# Designing a nanobody against barstar

The target is barstar, the inhibitor of the ribonuclease barnase, from Micromonospora.

Target sequence: MTVCRDAAPELPGATVLSGATARTRPALFAALAGALTLPAHLGSTWDALSDVLRDRLDAGPLTLLIIDAGELLVDEPTGQYALLFAVFGDLATSAPHPLRVVLHGASPADR

Starting nanobody, numbered sequentially along the chain: QVQLVQSGGGLVQAGGSLRLSCAASVRGFRIFLMGWYRQAPGKQRELVADISSGGFTIYADSGKGRFTISRDNAKNTVYLQMNRLKPEDTAVYYCHAFADDEEVEEAWGQGTQVTVSS

All structures and binding outcomes here are computed predictions, and none has been measured in an experiment.

## Around the target's Ala82 and Leu83

Trial 1. If the binder takes the mutation phenylalanine 98 to leucine, is the predicted complex more or less stable?

Result: More stable, and the mutation is kept. In CDR3, Leu98 rests against the target's helical Gly79 and Leu83, just as Phe98 does. The partners are unchanged, so the smaller, more flexible side chain may simply fit better.

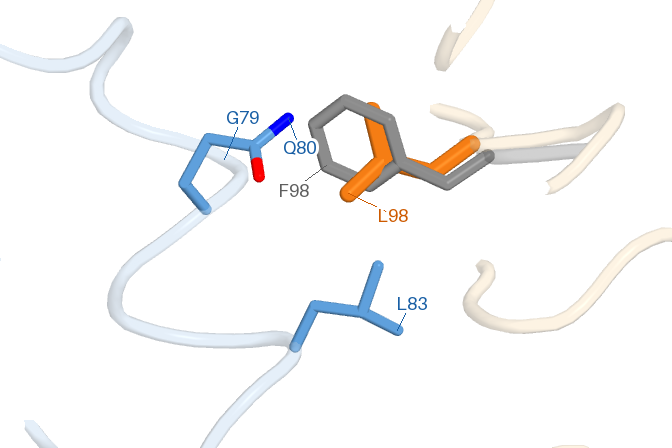
Phenylalanine 98 to leucine, with the old side chain gray, the new one orange and the target's Gly79, Gln80 and Leu83 blue. Here and below, any dashes link polar atoms that lie close in one sampled model; the text goes by what most predictions agree on, which may be fewer bonds.

Trial 2. Does aspartate 50 to asparagine reduce the binder's predicted affinity?

Result: No, it raises it, and Asn50 is carried forward. Both residues at this CDR2 position only graze the target's Ala82, while the binder's Phe32 loses contact with the target's Asp47. The contacts do not explain the gain, though removing a charge beside a nonpolar surface may help.

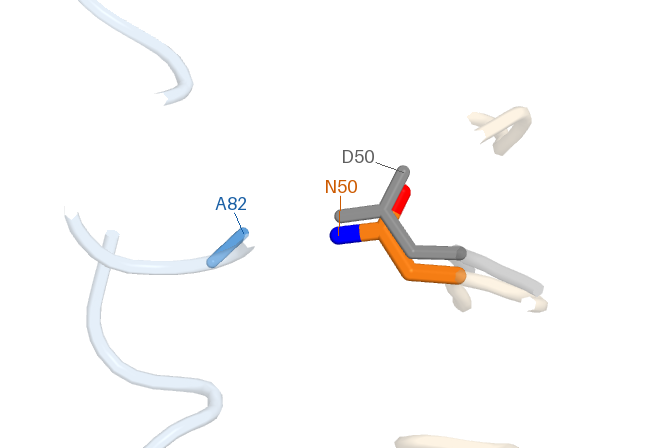
Aspartate 50 to asparagine, near the target's Ala82.

Trial 3. How does predicted binding shift, if at all, with alanine 99 to asparagine?

Result: It shifts upward, and Asn99 stays. Neither residue makes lasting contact with the target, so the effect is probably indirect, through the shape of CDR3. The binder's neighboring Asp100 gains a salt bridge to the target's Arg25 and a hydrogen bond to its Gln80. The binder's Gly54 backbone also bonds to the target's Asp90, while its Arg30 gives up a salt bridge to the target's Asp47.

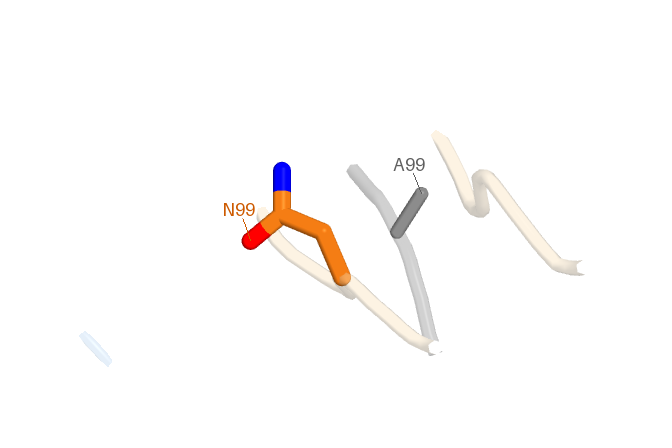
Alanine 99 to asparagine, with no target residue close enough to draw.

Trial 4. Do leucine 33 to valine and tyrosine 59 to leucine, made together, leave predicted affinity intact?

Result: No, it drops, and neither is kept. In CDR1, Leu33 packs against the target's Ala82 and Leu83, whereas the shorter valine only brushes Leu83 and Ala86. Position 59 in CDR2 stays in faint contact with the target's Ala109, and the binder's Asp100 loses its bond to Gln80. Looser packing at 33 is a plausible cause, but the mutations cannot be separated here.

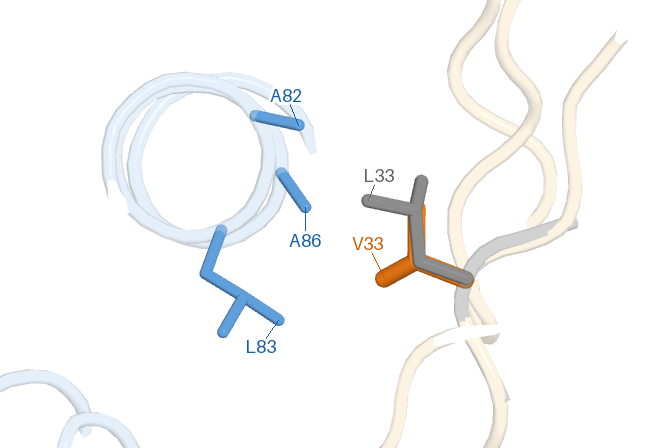
Leucine 33 to valine, beside the target's Ala82, Leu83 and Ala86.

Trial 5. How does leucine 33 to isoleucine compare with the best design so far in predicted affinity?

Result: It falls far short, so Leu33 remains. Isoleucine keeps the target's Leu83 but trades Ala82 for Ala86. It is the same size as leucine and branches nearer the backbone, which suggests that shape matters here.

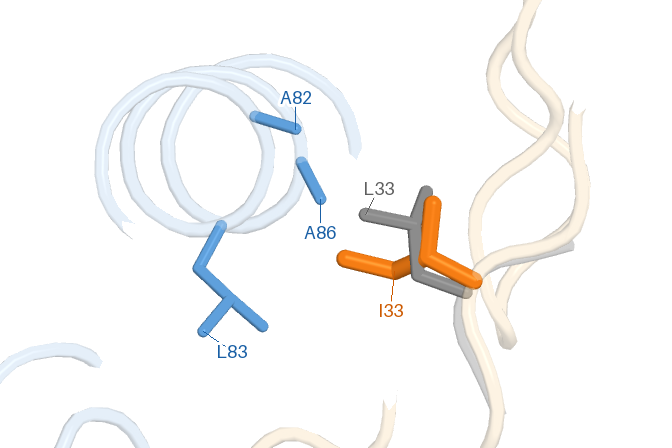
Leucine 33 to isoleucine, beside the target's Ala82, Leu83 and Ala86.

## Near the target's Asp90 and Asp47

Trial 6. With both serine 52 to asparagine and phenylalanine 56 to leucine, is the predicted complex more or less stable?

Result: Much less stable, and both are discarded. In CDR2, Ser52 sits against the target's Ala86 and hydrogen-bonds to Asp90, while Phe56 covers the target's Met1 and Gly89. The double mutant has no reliably predicted placement, so its contacts cannot be read, nor either mutation singled out.

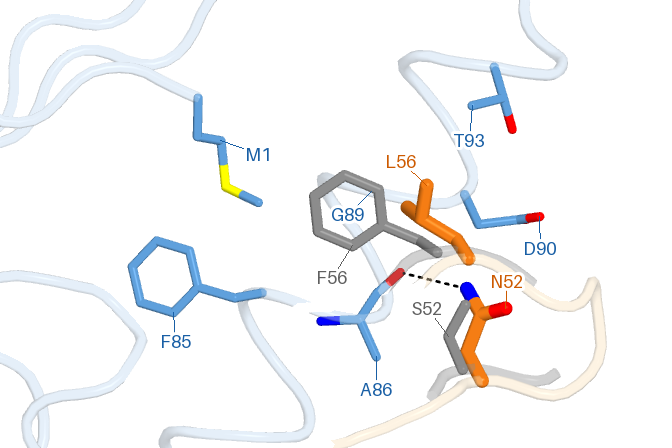
Serine 52 to asparagine and phenylalanine 56 to leucine, with target residues including Met1, Ala86, Gly89 and Asp90.

Trial 7. Does serine 52 to threonine reduce predicted affinity?

Result: Yes, sharply, so Ser52 stays. Threonine still touches the target's Ala86, but the hydrogen bonds to Asp90 from position 52 and the binder's Gly54 backbone disappear. The binder's Asp100 also leaves the target's Gln80 and Leu83, although its Arg30 regains the salt bridge to Asp47. The extra methyl group may crowd a tight site.

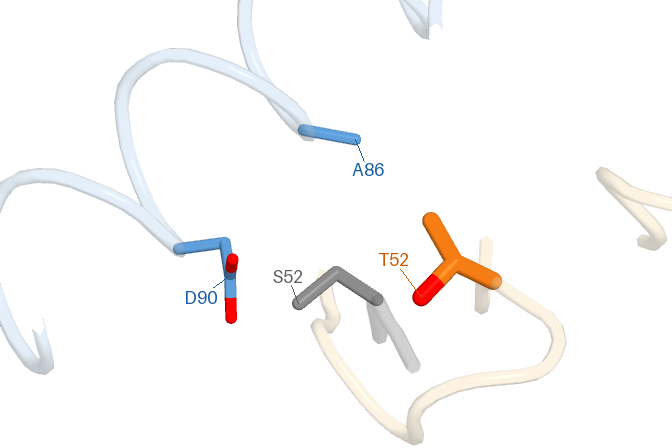
Serine 52 to threonine, beside the target's Ala86 and Asp90.

Trial 8. Which way, if any, does predicted binding move with tyrosine 59 to phenylalanine plus aspartate 101 to histidine?

Result: Upward, and both are carried forward. In CDR3, Asp101 places a negative charge near the target's Asp47, whereas His101 packs against that residue and hydrogen-bonds to it. Phe59, like tyrosine, only skims the target's Ala109. Replacing repulsion with attraction is a plausible explanation, but neither mutation is tested alone.

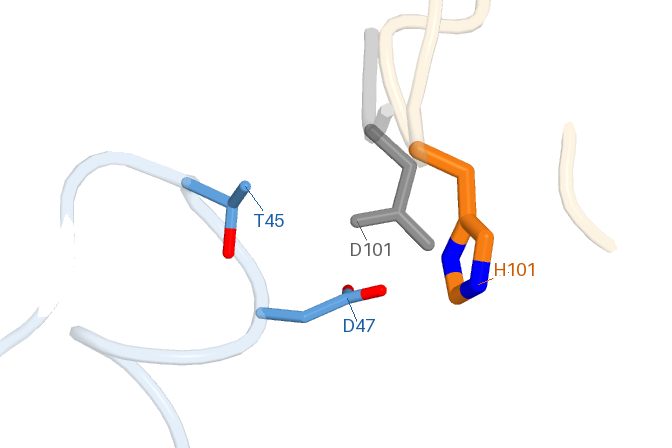
Aspartate 101 to histidine, near the target's Thr45 and Asp47.

## The target's 79–86 stretch and its flanks

Trial 9. Is predicted affinity preserved after leucine 98 to valine?

Result: No, it drops, and Leu98 is retained. Valine still meets the target's Gly79 and Leu83, and the binder's Leu33 and Tyr37 pick up the target's Ala86 and Thr78, respectively. However, the binder's Ser53 loses its hydrogen bond to Asp90, and its Asp100 leaves Gln80 and Leu83. The shorter side chain may make the binder settle differently.

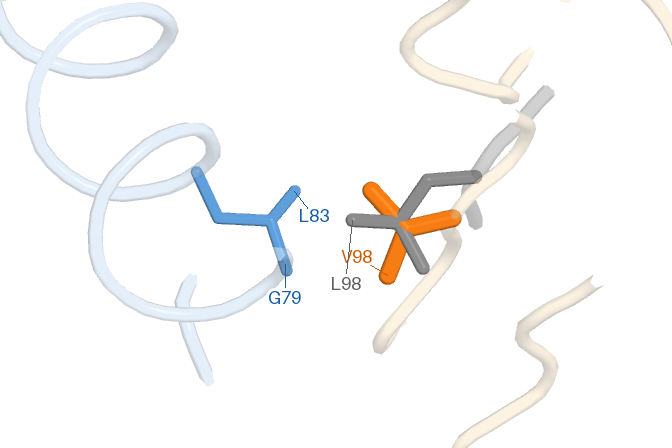
Leucine 98 to valine, against the target's Gly79 and Leu83.

Trial 10. In predicted affinity, where does isoleucine 58 to leucine stand against the best design so far?

Result: It matches it closely and is not adopted. Either side chain at this CDR2 position lies against Pro108 and Ala109 in a target loop, which seems tolerant of different branching. The bond from the binder's Ser53 to the target's Asp90 is lost at no evident cost.

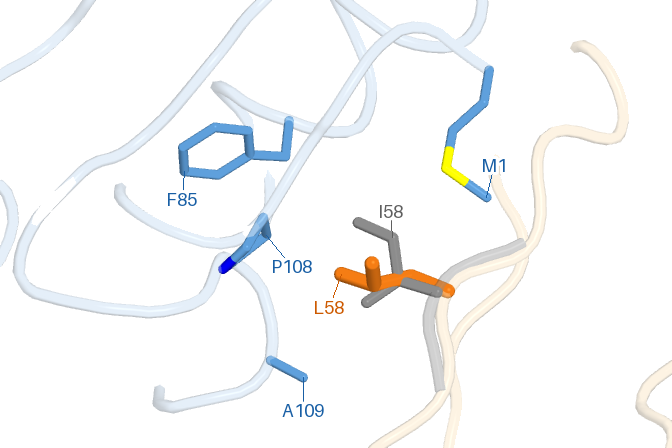
Isoleucine 58 to leucine, with the target's Met1, Phe85, Pro108 and Ala109.

Trial 11. Does leucine 98 to glycine make the modelled complex more or less stable?

Result: Far less stable, and it is dropped. Glycine loses the target's Gly79 and hardly reaches Leu83, and the binder shifts. Its Phe32 now meets the target's Leu83, and its Tyr37 meets Thr78 and Arg111. Meanwhile its Ser52 leaves Ala86, and its Ser53 and Gly54 lose their bonds to Asp90. Leu98 appears to help seat the whole binder.

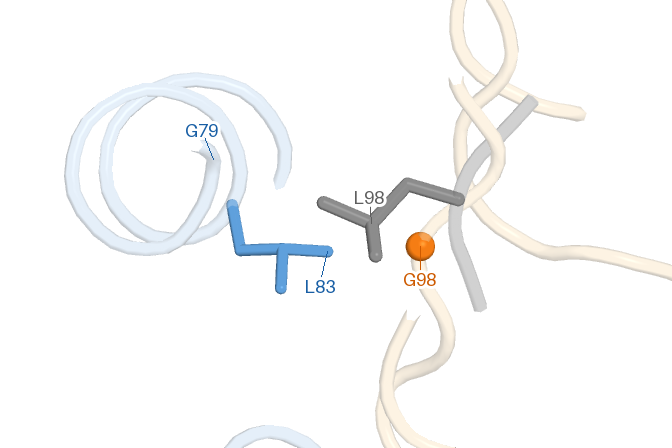
Leucine 98 to glycine, by the target's Gly79 and Leu83.

Trial 12. Does aspartate 100 to glycine lower the computed affinity?

Result: Yes, it lowers it, so Asp100 stays. This CDR3 aspartate pairs with the target's Arg25, hydrogen-bonds to Gln80 and packs against Trp46 and Leu83. Glycine keeps only faint contact with the last two. A new contact between the binder's Leu33 and the target's Ala86 apparently cannot compensate.

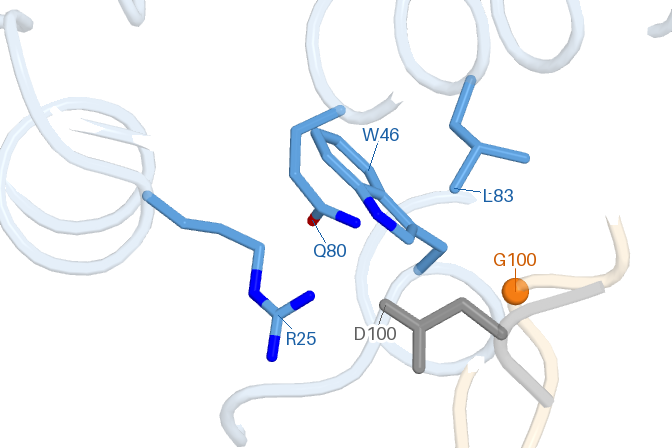
Aspartate 100 to glycine, among the target's Arg25, Trp46, Gln80 and Leu83.

Trial 13. How does predicted binding respond to leucine 33 to phenylalanine?

Result: It shifts steeply downward, and Leu33 is kept. The ring adds the target's Ala86 to Ala82 and Leu83. The binder's Tyr37 and Trp108 reach the target's Thr78, and its Asp100 bonds to the Trp46 backbone. Yet the binder's Leu98 leaves Gly79, and the hydrogen bonds from its Ser53 to Asp90 and its Asp100 to Gln80 break. The larger ring probably makes its contacts at its neighbors' expense.

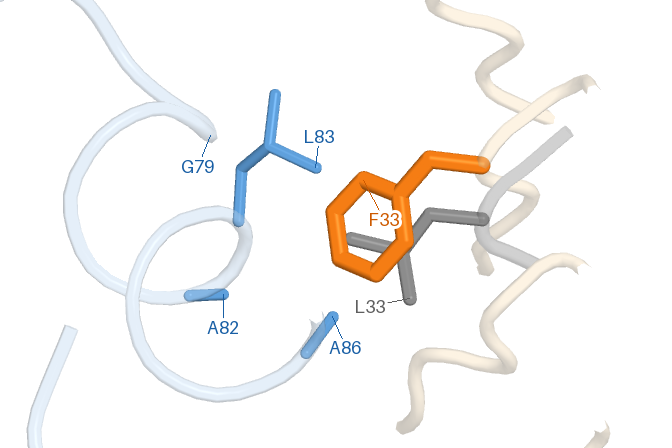
Leucine 33 to phenylalanine, with the target's Gly79, Ala82, Leu83 and Ala86.

## The binder's CDR2 and CDR3 loops

Trial 14. Does phenylalanine 56 to leucine, on its own, leave predicted affinity intact?

Result: No, it drops greatly, and Phe56 remains. The binder adopts a different pose, with Leu56 away from the target's Met1 and Gly89 and only grazing its Trp46, Asp47 and Ser50. Glycine leaves a helix backbone exposed, and a flat ring may cover that surface better than leucine can. This mutation could be enough to explain trial 6.

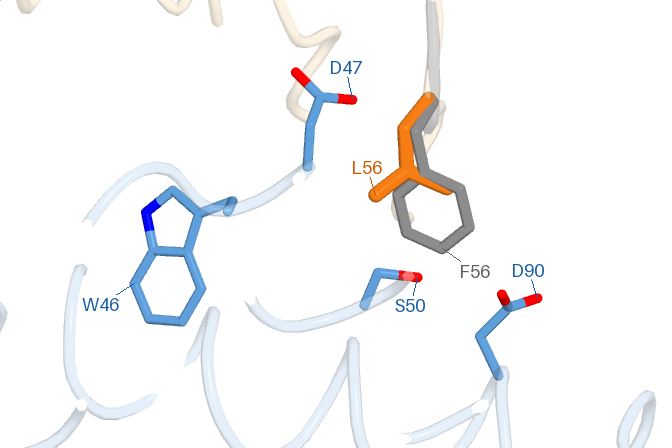
Phenylalanine 56 to leucine, with the old binder laid onto the new pose and the target's Trp46, Asp47, Ser50 and Asp90 drawn.

Trial 15. How does the predicted affinity of isoleucine 58 to proline compare with that of the best design so far?

Result: It falls well short and is rejected. Packing against the target's Pro108 and Ala109 gives way to slight contact with Ala82, Phe85 and Pro108, and the pose shifts. The binder's Phe59 gains Ala82 and Pro108, but its Leu47 loses Ala109, and its Asp100 exchanges Gln80 and Leu83 for the target's Thr45. Proline's constrained backbone may distort CDR2.

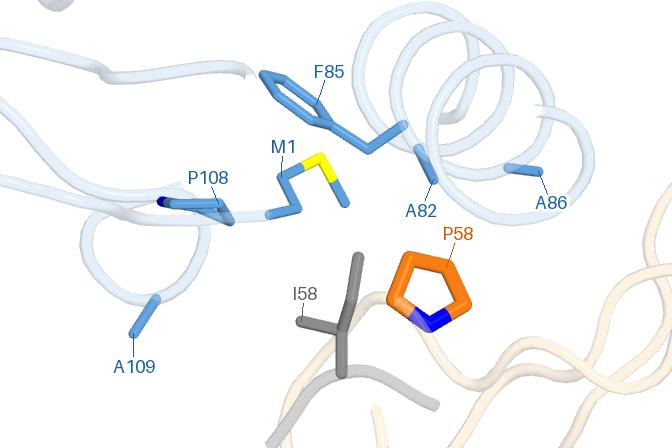
Isoleucine 58 to proline, with target residues including Ala82, Phe85, Pro108 and Ala109.

Trial 16. If the binder carries serine 53 to tyrosine, is the complex expected to be more or less stable?

Result: Much less stable, so Ser53 stays. Serine hydrogen-bonds to the target's Asp90, which tyrosine scarcely touches. The binder's Leu47 loses the target's Ala109, and its Asp100 swaps Gln80 and Leu83 for a bond to the Trp46 backbone. Tyrosine's hydroxyl probably sits too far out to replace serine's, and its bulk may disturb the fit.

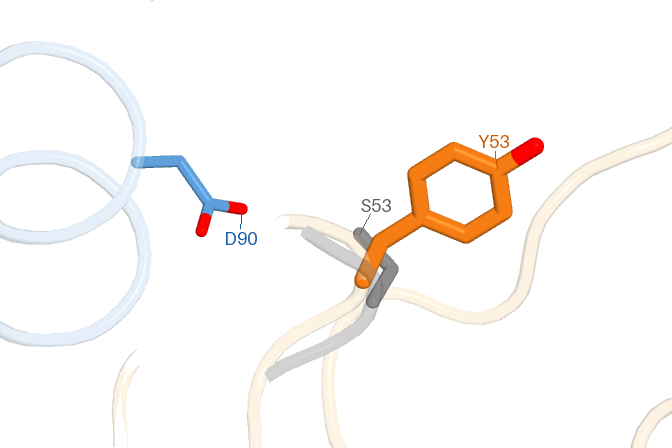
Serine 53 to tyrosine, by the target's Asp90.

Trial 17. Now that the binder has Phe59 and His101, does serine 52 to threonine reduce predicted affinity?

Result: Yes, sharply again, and it is discarded. This time threonine keeps both the contact with the target's Ala86 and the bond to Asp90, while the binder's Leu33 loses the target's Leu83. A broken hydrogen bond therefore cannot explain both threonine results, though crowding could.

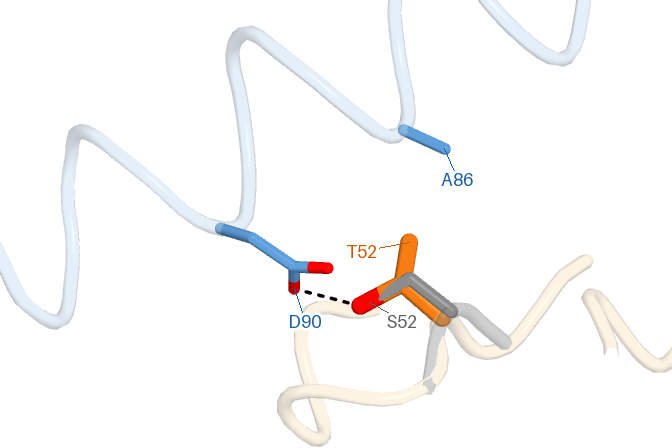
Serine 52 to threonine in the later binder, beside the target's Ala86 and Asp90.

Trial 18. Does predicted binding shift with serine 53 to glycine, and which way?

Result: It shifts downward, and serine is retained. Glycine has no hydroxyl to offer the target's Asp90 and only brushes it. Since that bond disappears harmlessly in trial 10, added loop flexibility may also contribute.

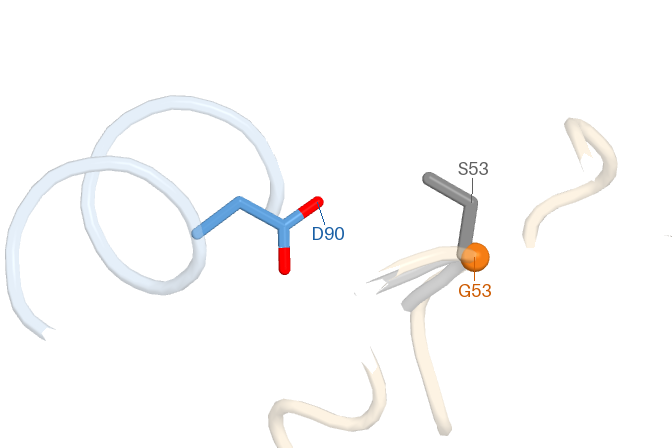
Serine 53 to glycine, by the target's Asp90.

Trial 19. Does predicted affinity hold after leucine 98 to phenylalanine?

Result: No, it drops, in agreement with trial 1, and Leu98 stays. The ring reaches the target's Gln80 as well as Gly79 and Leu83, but the binder's Asp100 loses Leu83 and its Ser53 loses the bond to Asp90. Phenylalanine seems too bulky here.

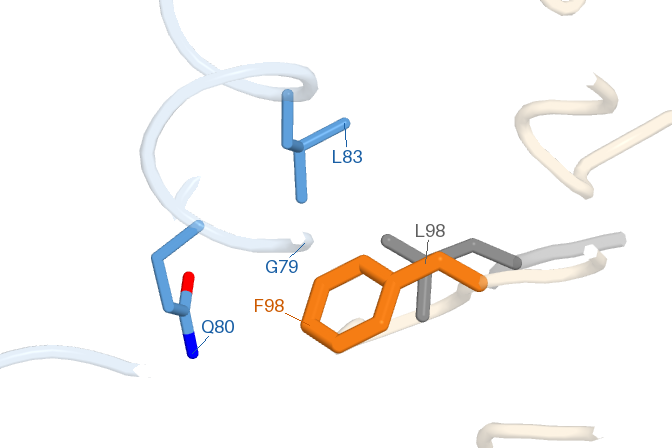
Leucine 98 to phenylalanine, against the target's Gly79, Gln80 and Leu83.

## What barstar wants from a binder

The best design overall comes from trial 8 and carries Asn50, Phe59, Leu98, Asn99 and His101. It is predicted to bind far better than the starting nanobody, with a confidently modelled interface.

Final sequence: QVQLVQSGGGLVQAGGSLRLSCAASVRGFRIFLMGWYRQAPGKQRELVANISSGGFTIFADSGKGRFTISRDNAKNTVYLQMNRLKPEDTAVYYCHALNDHEEVEEAWGQGTQVTVSS

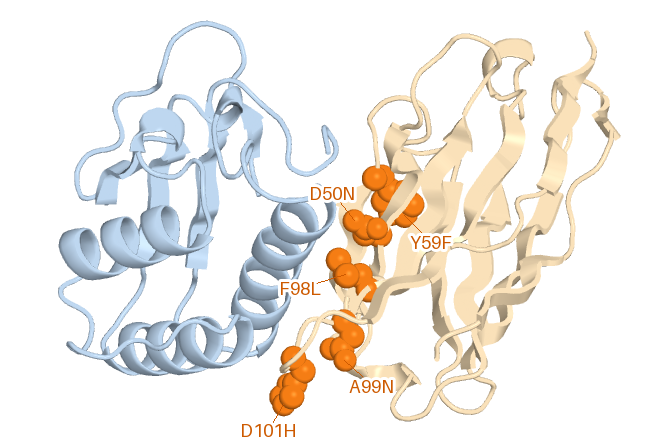
The final complex, with the target pale blue, the binder pale orange and the side chains that differ from the start as orange spheres.

The predictions favor leucine at binder positions 33 and 98, against the target's Gly79, Ala82 and Leu83. In CDR2, they favor small serines at 52 and 53 facing the target's Asp90, an aromatic ring at 56 over its Met1 and Gly89, and isoleucine or leucine at 58 against its Pro108 and Ala109.

In CDR3, they favor aspartate at 100 to pair with the target's Arg25. Histidine at 101, facing the target's Asp47, is favored together with Phe59. Asparagine is preferred at 50 and 99, despite little or no direct contact. In the binder's framework, Leu47 meets the target's Ala109 and Asp61 pairs with its Arg5, though neither position is tested.

The predictions argue against bulkier, shorter or beta-branched replacements for Leu33 and Leu98, extra bulk at 52 or 53, leucine at 56, proline at 58 and glycine at 53, 98 or 100. A negative charge beside the target's Asp47 is probably also best avoided.